# A helical minibinder against Arabidopsis DJ-1 homolog A

A protein surface that mixes hydrocarbon with charge poses a double problem. A partner has to cover the nonpolar side chains while leaving the neighbouring charged groups either paired or within reach of water. The PfpI endopeptidase domain of Protein DJ-1 homolog A, from Arabidopsis thaliana, presented such a site, built mostly from helices and bordered by loops.

Target sequence: PQILVPIAEESEEIEAIALVDILRRAKANVVIAAVGNSLEVEGSRKAKLVAEVLLDEVAEKSFDLIVLPGGLNGAQRFASCEKLVNMLRKQAEANKPYGGICASPAYVFEPNGLLKGKKATTHPVVSDKLSDKSHIEHRVVVDGNVITSRAPGTAMEFSLAIVEKFY

Starting minibinder, 88 residues: GAEAKARRQALSEYQFADRAFRVFRRVNQRLQRVLRSGSGTPQEIADIKEFLRFLVGLLMQYPGIADELVREEPDAAVRAFFRRIAAQ

The two are predicted to dock like this:
């Protein structure tokens, strides 16, 4: 499967790398795409990450999954990226998979209606932002085409849930 | 308290291990399909086996839980295969 993992300034490094590492071990074709004008981004803990493409270069491509790492500030940068949000809307409209961990479900999915009718979880610090709070204490929530998780401590389990969905 | 925290930790470890074991089952099913059909390249088969070893490694961080999950696995071939990898 073709999987898009976007990254941005202040993305959570553990979550981004856990997604890439585990999904590639499962032989998914993972595309690491930087939001903005530079392939180099600095994560929330100051690690330099180097994406393979700019998001703009793949914004018109179709993916089997789009999955977002978190980071409070990284997720806000995702939310402000109209191309990424439009790609997510297209995934949702096509009933194709998308996912997010940490702050991304709360900051990106909820405001854009991408969790409507879906059980989800997110980072505990921002879980009050989800309108449906019934599953906010679960480590990973899979509800149809939407997969969500909480934090760096659940990043490996989140990645394995994605593998489980595609295998 | 300390007792409640310990229970939450144990539940989290079980949930992680249970998912890792479910993924192990699916990946092993894929391997068996590829082997039966003769469709896989040697590199593809090697990659699947490497991922199975990785999953067993994750599970063996919680050896008591892994043993329970394996004992409860109804497929004897899956149980034997898991145990072979875990012994390596």
């Amino acid at each position: 499967p073709q999987i898009l993992v976007p990254i941005a300034e202040e993305s959570e490094e553990i979550e981004a790398i856990a997604l890439v590492d585990i999904l590639r071990r499962a032989k998914a074709n993972v595309v690491i795409a930087a939001v903005g004008n530079s392939l180099e981004v600095e994560g929330s803990r100051k690690a330099k990450l180097v994406a393979e493409v700019l998001l703009d270069e793949v914004a018109e491509k179709s993916f089997d999954l789009i999955v977002l790492p978190g980071g409070l500030n990284g997720a806000q940068r995702f939310a402000s990226c109209e191309k990424l949000v439009n790609m997510l809307r297209k995934q949702a409209e096509a009933n194709k998979p998308y996912g997010g961990i940490c702050a991304s479900p709360a900051y990106v999915f909820e405001p854009n209606g991408l969790l409507k009718g879906k059980k989800a979880t997110t980072h505990p610090v921002v879980s009050d932002k989800l309108s449906d709070k019934s599953h906010i204490e679960h480590r990973v929530v899979v509800d149809g085409n939407v997969i969500t998780s909480r934090a760096p401590g659940t990043a490996m389990e989140f990645s394995l849930a994605i593998v489980e969905k595609f295998y | 308290g300390a007792e409640a925290k310990a229970r939450r930790q144990a539940l989290s470890e079980y949930q992680f291990a249970d998912r890792a074991f479910r993924v192990f089952r699916r990946v092993n099913q894929r391997l068996q399909r590829v082997l039966r059909s003769g469709s896989g390249t040697p590199q593809e088969i090697a990659d699947i086996k490497e991922f199975l070893r990785f999953l067993v490694g994750l599970l063996m961080q919680y050896p008591g839980i892994a043993d329970e999950l394996v004992r409860e696995e109804p497929d004897a071939a899956v149980r034997a295969f898991f145990r072979r990898i875990a012994a390596q």

The binder met this site with its helices 2 and 3. Each round introduced one or more mutations into the baseline, the best binder up to that point. All structures and outcomes described here came from computational prediction and assessment of the interface, and none was measured.

## The centre and ends of the contact face

Round 1 introduced p.Phe51Tyr in helix 3, and predicted affinity decreased sharply. Like the phenylalanine, the tyrosine lay against the target's Arg25, Ala26 and Val163. Elsewhere, the target's Leu160 exchanged contact with binder Val23 for binder Leu58, and binder Arg26 drew away from the target. The added hydroxyl was probably hard to accommodate in this largely nonpolar spot, and Phe51 was kept.

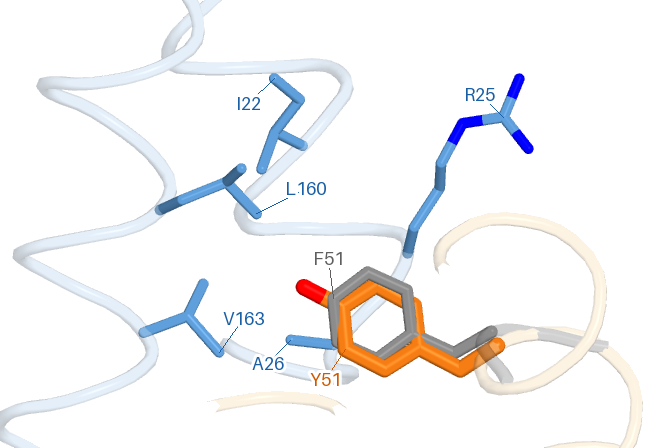
The p.Phe51Tyr mutation near target Arg25, Ala26 and Val163, with the old side chain in gray, the new one in orange and target residues in blue. Each close-up shows one of several predicted models, with close polar atoms joined by dashes; a bond that most other predictions lack is treated as absent in the text.

In round 2, p.Phe16Lys in helix 2 was predicted to diminish binding. The phenylalanine had covered the target's Met156, Glu157 and Leu160, whereas the lysine reached only Glu157 and brought its positive charge near the target's Arg139. Binder Arg19 also lost its salt bridge to target Glu157. Lost nonpolar cover and charge repulsion were both plausible causes, and the baseline stood.

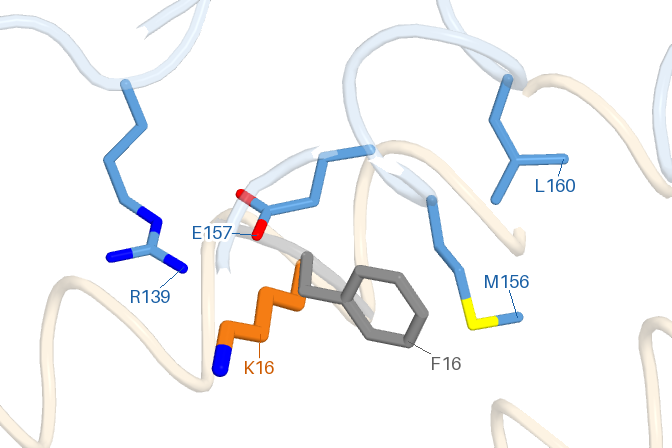
The p.Phe16Lys mutation among target Arg139, Met156, Glu157 and Leu160.

Round 3 combined p.Ser12Pro and p.Arg30Lys, at opposite ends of helix 2's contact face, and the variant was expected to be a stronger binder. Proline rested on the target's Arg139 as serine had, and lysine took over arginine's contact with the target's Tyr167. These unchanged partners did not explain the gain, and neither mutation could be credited alone. Both entered the baseline.

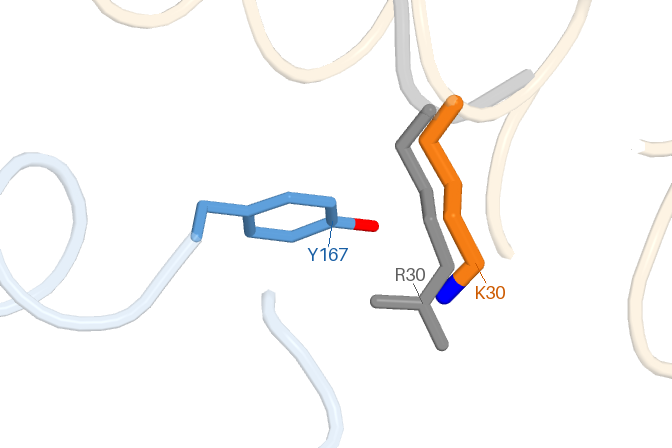
The p.Arg30Lys mutation beside target Tyr167.

Round 4 paired p.Gln15Arg in helix 2 with p.Asp47Glu in helix 3, and the design was predicted to bind more weakly. The glutamine had grazed the target's Glu157, but the arginine found no lasting partner. The glutamate preserved the aspartate's salt bridge to target Lys27. Among several shifts nearby, binder Pro12 left target Arg139 and binder Arg19 lost its bridge to Glu157. The cost may have been indirect, and both mutations were dropped.

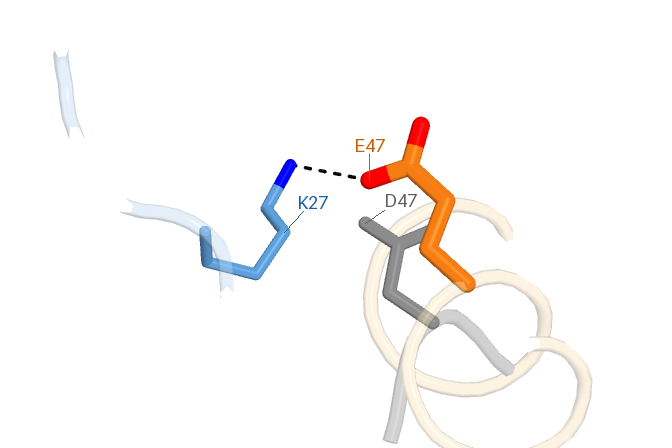
The p.Asp47Glu mutation beside target Lys27.

## Further along helix 3

In round 5, p.Phe54Tyr was predicted to boost binding. Either ring lay against the target's Ile22 and Arg25, and no new hydrogen bond appeared to account for the difference. With the target's Asp21 also nearby, the surroundings may have been polar enough to suit a hydroxyl, unlike those of binder position 51. Tyr54 was carried forward.

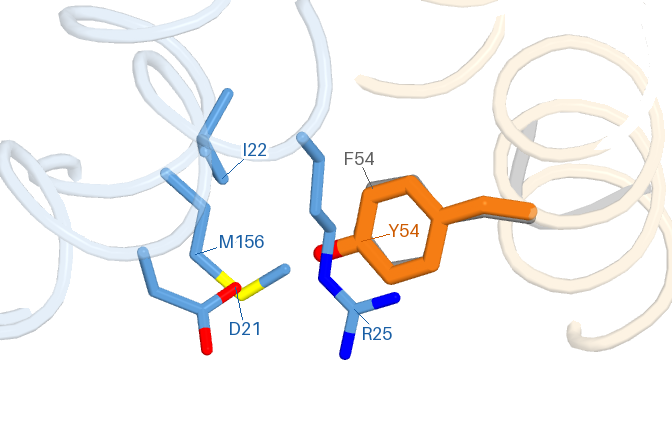
The p.Phe54Tyr mutation with target Asp21, Ile22, Arg25 and Met156.

Round 6 made p.Leu59Val, later in the same helix, and predicted affinity was essentially unchanged. Neither side chain had a persistent contact with the target. The neighbouring binder Leu58 gained one with target Leu160, to no evident benefit, and the mutation was not retained.

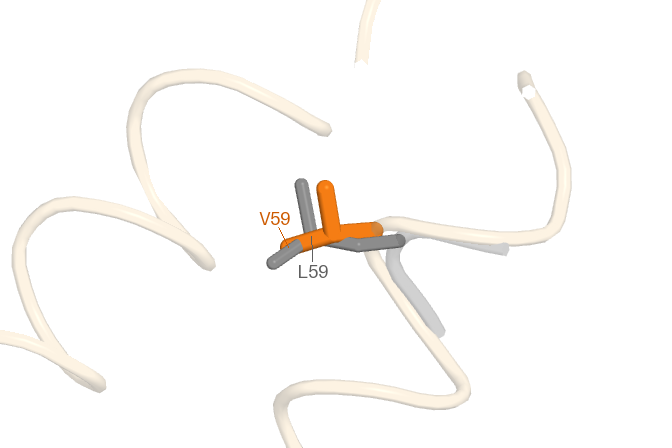
The p.Leu59Val mutation, with no target residue close enough to be drawn.

## The acidic patch and the aromatic contacts

Round 7 brought p.Arg19Val and p.Arg26Lys into helix 2, a combination expected neither to help nor to hurt. Valine kept Arg19's packing against the target's Glu157, Leu160 and Ala161 but gave up the salt bridges to Glu157 and Glu164. Where Arg26 had simply leaned on target Glu164, lysine also hydrogen-bonded to its backbone and touched target Tyr167. A small loss and a small gain might have cancelled, and the baseline stayed as it was.

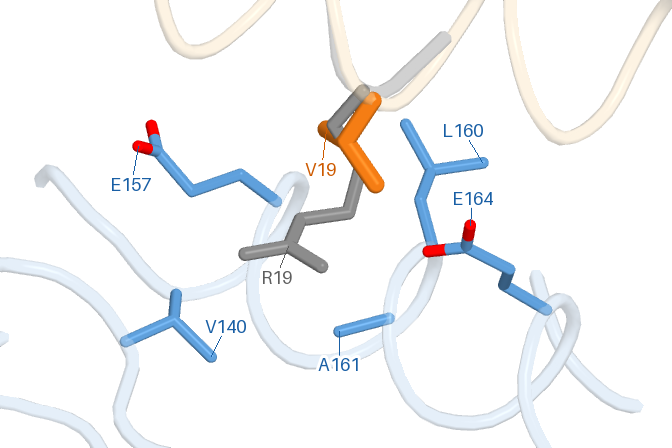
The p.Arg19Val mutation facing target Glu157, Leu160, Ala161 and Glu164.

With p.Arg22Tyr in helix 2, the design of round 8 was expected to be a weaker binder. Tyrosine still touched the target's Glu164 but, being neutral, could not replace arginine's salt bridge. Binder Val23 also parted from target Leu160 and Val163. A new hydrogen bond from binder Arg26 to the backbone of target Tyr167 apparently did not compensate, and Arg22 remained.

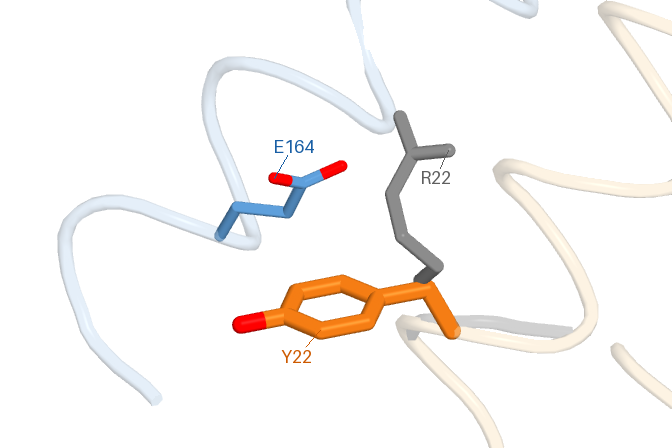
The p.Arg22Tyr mutation beside target Glu164.

Round 9 placed p.Lys30Met late in helix 2 and was predicted to diminish binding greatly. Methionine still met the target's Tyr167, but packing was lost between binder Arg19 and target Glu157, and between binder Val23 and target Leu160. Lysine and arginine both carry a positive charge, which can interact favourably with an aromatic ring, so its removal may have mattered. The baseline kept Lys30.

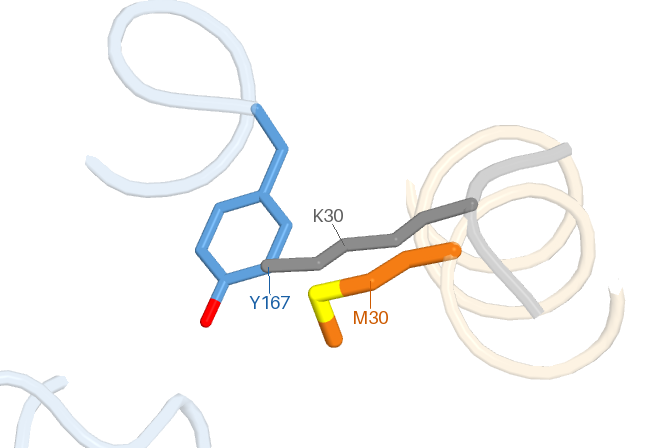
The p.Lys30Met mutation beside target Tyr167.

Round 10 returned to helix 3 with p.Tyr54Leu, and the variant was predicted to bind far more weakly. Leucine held on to the target's Arg25 but no longer reached Ile22, and binder Phe16, Arg19 and Val23 each lost some packing. Since both phenylalanine and tyrosine had spanned Ile22 and Arg25, a broad ring seemed necessary here. Tyr54 stayed.

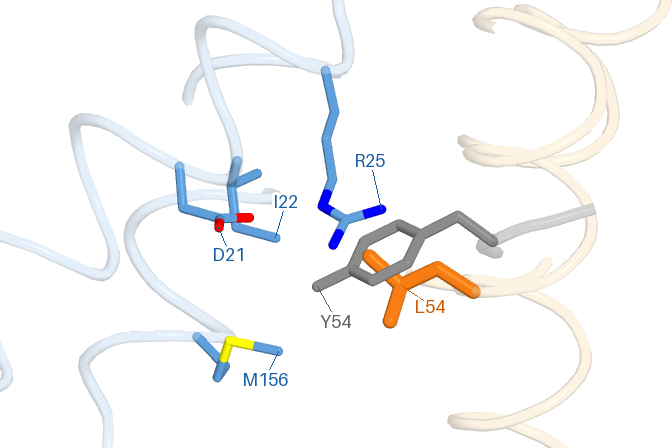
The p.Tyr54Leu mutation with target Asp21, Ile22, Arg25 and Met156.

In round 11, p.Arg26Lys was made alone in helix 2, and predicted affinity increased slightly. Lysine kept arginine's contact with the target's Glu164 and added a hydrogen bond to its backbone, as it had in round 7. The shorter side chain probably placed its charged tip better for the carbonyl oxygen. Lys26 joined the baseline.

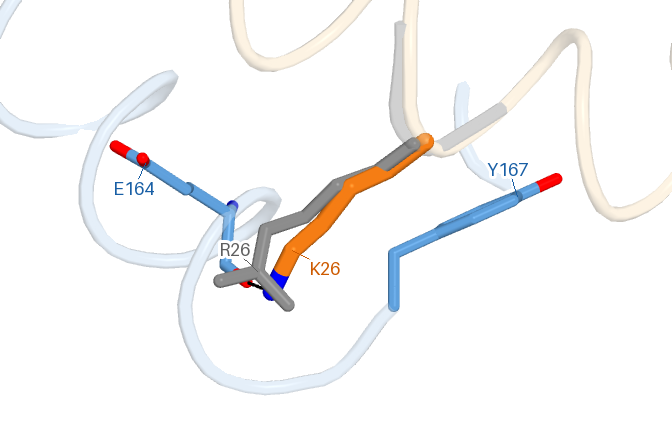
The p.Arg26Lys mutation near target Glu164 and Tyr167.

## The rim and the scaffold behind it

Round 12 shortened side chains in helix 3 through p.Ile48Ala and p.Leu59Val, with little effect on predicted binding. The isoleucine had only brushed the target's Tyr167, and neither new residue engaged the target. Binder Val27 and Lys30 lost contact with Tyr167 while binder Leu58 gained target Leu160, which suggested that contact with Tyr167 was not the whole explanation for round 9. Neither mutation was adopted.

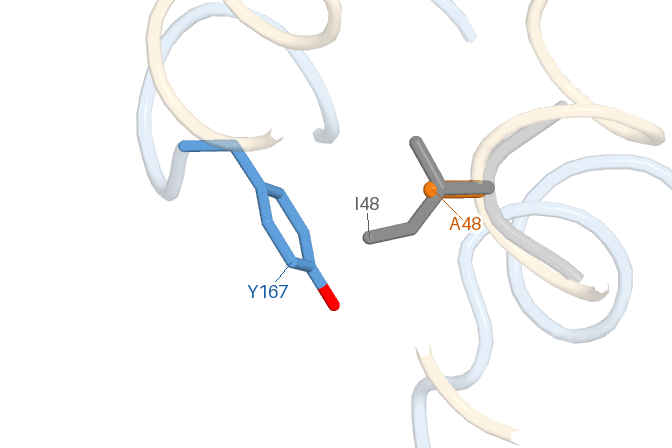
The p.Ile48Ala mutation near target Tyr167.

The helix 2 mutations of round 13, p.Arg22His and p.Lys26Trp, were expected to hurt badly. Histidine scarcely reached the target's Glu164 and made no salt bridge, while tryptophan lay on target Tyr167 and forfeited lysine's packing and backbone hydrogen bond at Glu164. Loosening the hold on that glutamate was a likely cause, although the share of each mutation was unknown. Both were discarded.

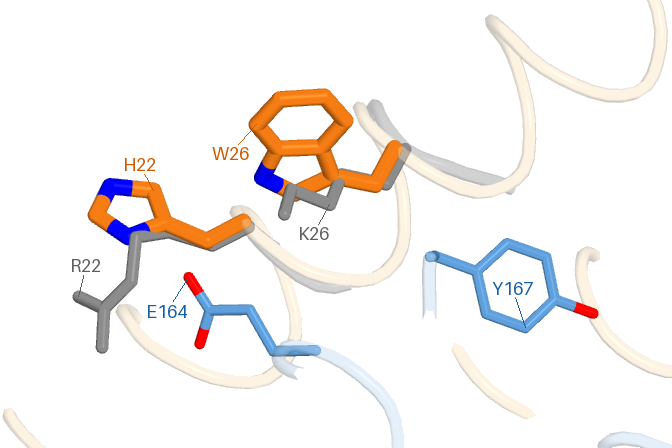
The p.Lys26Trp and p.Arg22His mutations near target Glu164 and Tyr167.

After p.Asn28Phe in round 14, the design was predicted to bind about as tightly as the baseline. This helix 2 position made no lasting target contact with either side chain, so the ring covered nothing on the target. Binder Arg19 picked up a contact with target Val140, but the baseline was unchanged.

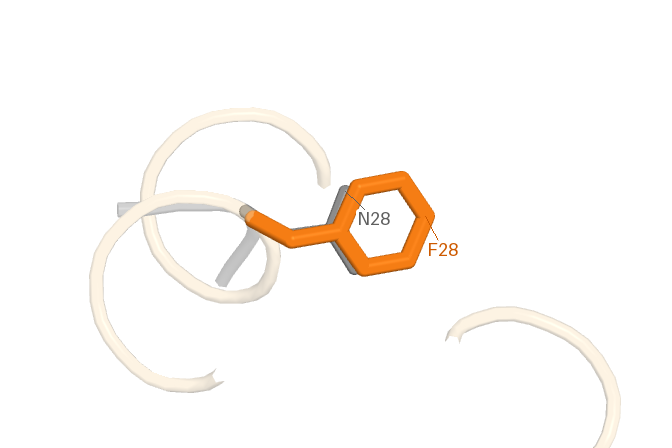
The p.Asn28Phe mutation, with no target residue near enough to be shown.

Round 15 introduced p.Ile65Phe in helix 4, and predicted affinity held level. One nonpolar side chain replaced another, neither in sustained contact with the target, and Ile65 was kept.

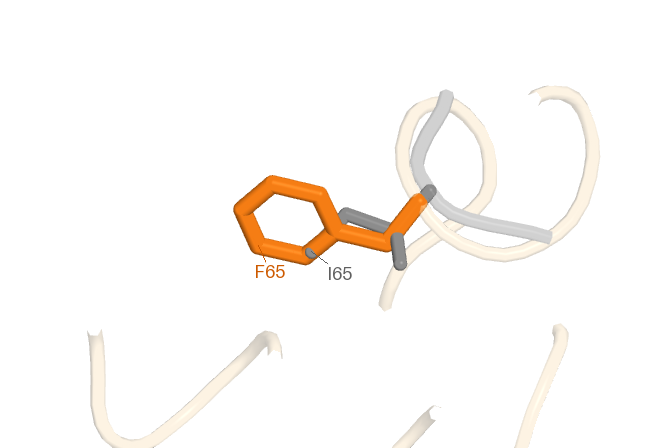
The p.Ile65Phe mutation, with no target residue within drawing range.

In round 16, the loop mutation p.Glu73Asp was expected to make no appreciable difference. Neither acid engaged the target. Binder Arg19 lost its salt bridge to target Glu157 at no apparent cost, a hint that this bridge contributed little. The mutation was not carried forward.

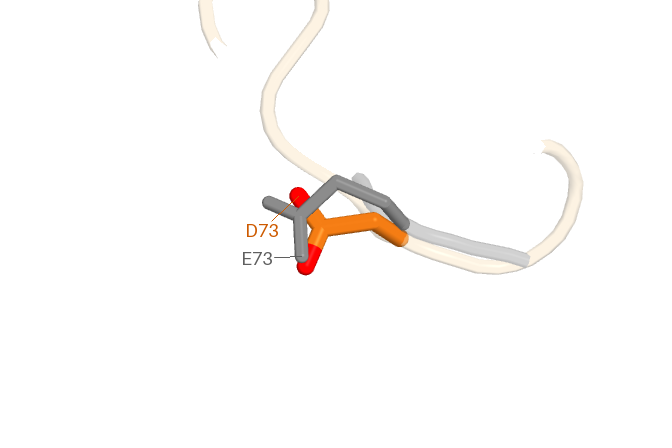
The p.Glu73Asp mutation, with no target residue close enough to appear.

Round 17 joined p.Val27Tyr and p.Lys30Val in helix 2, and the result was expected to be a much weaker binder. The tyrosine kept Val27's contact with the target's Tyr167 and reached target Ala26, hydrogen-bonding to its backbone. Valine at position 30 lost Tyr167, however, and binder Gln15, Arg19 and Val23 each shed packing. The pattern resembled round 9, which had also removed the charge at position 30, but the bulky tyrosine could have contributed too. Neither mutation was kept.

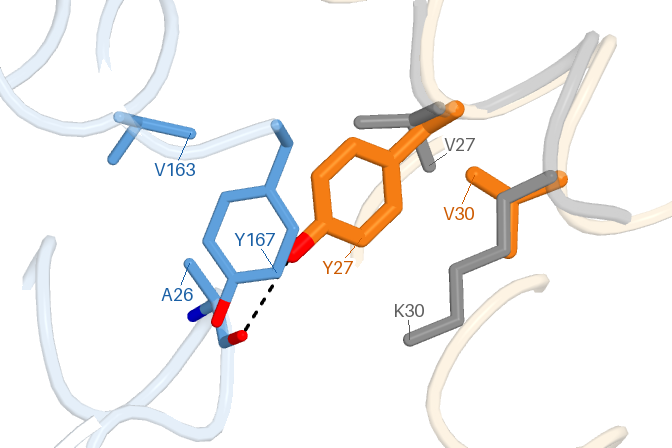
The p.Val27Tyr and p.Lys30Val mutations with target Ala26, Val163 and Tyr167.

Round 18 combined p.Arg19Val in helix 2 with p.Asp67Glu in helix 4, and predicted affinity barely moved. Position 67 had no lasting target contact before or after. Valine again preserved the packing on the target's Glu157, Leu160 and Ala161 without arginine's salt bridges, suggesting that position 19 served mainly through its hydrocarbon portion. The baseline was retained.

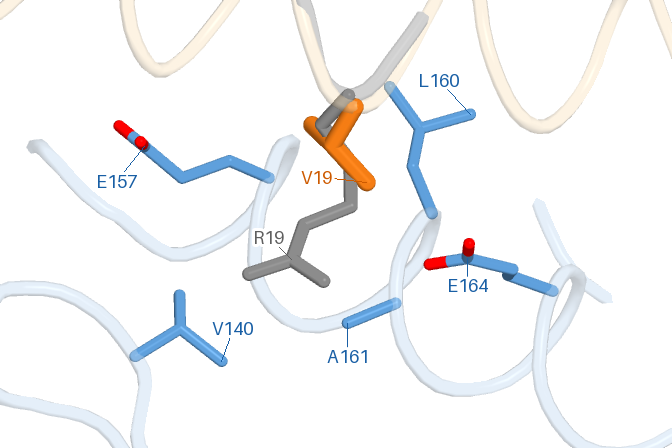
The p.Arg19Val mutation with target Val140, Glu157, Leu160, Ala161 and Glu164.

## The interface as a whole

The best design was the baseline established in round 11, carrying p.Ser12Pro, p.Arg26Lys, p.Arg30Lys and p.Phe54Tyr. It was predicted to bind far more tightly than the starting design, and its interface was modelled with confidence.

Final sequence: GAEAKARRQALPEYQFADRAFRVFRKVNQKLQRVLRSGSGTPQEIADIKEFLRYLVGLLMQYPGIADELVREEPDAAVRAFFRRIAAQ

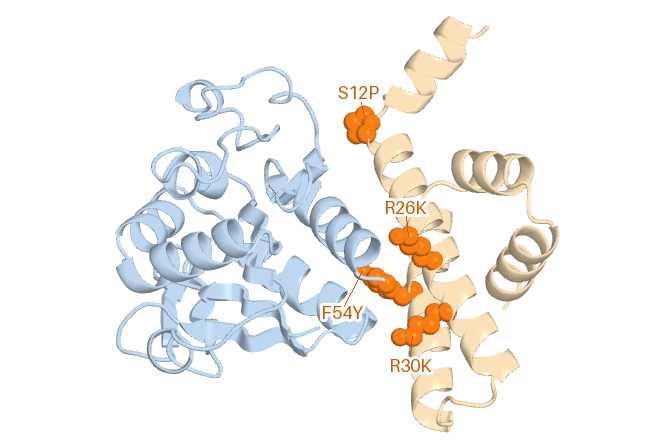
The final complex, with the target in pale blue, the binder in pale orange and the side chains that differ from the start as orange spheres.

The predictions favoured an aromatic centre on the binder: Phe16 over the target's Met156 and Leu160, Phe51 against its Ala26 and Val163, and a ring at position 54, preferably tyrosine, across its Ile22 and Arg25. Binder Val23 was never mutated, but it lost packing in every variant with a large predicted decline.

Around that centre they favoured positive side chains on the binder, with Arg22 pairing with the target's Glu164, Lys26 bonding to the same residue's backbone, and lysine or arginine at position 30 beside the target's Tyr167. Binder Pro12, by target Arg139, was tested only together with Lys30, and binder Asp47 supplied an acid for target Lys27. Position 19 accepted either arginine or valine, and mutations away from the contact face offered no evident gain.

The changes to avoid, by these predictions, were a hydroxyl at binder position 51, a lysine at 16, a leucine in place of the ring at 54, and neutral replacements for the basic residues that faced the target's Glu164 and Tyr167 from positions 22, 26 and 30, although position 26 was neutralized only in combination with 22.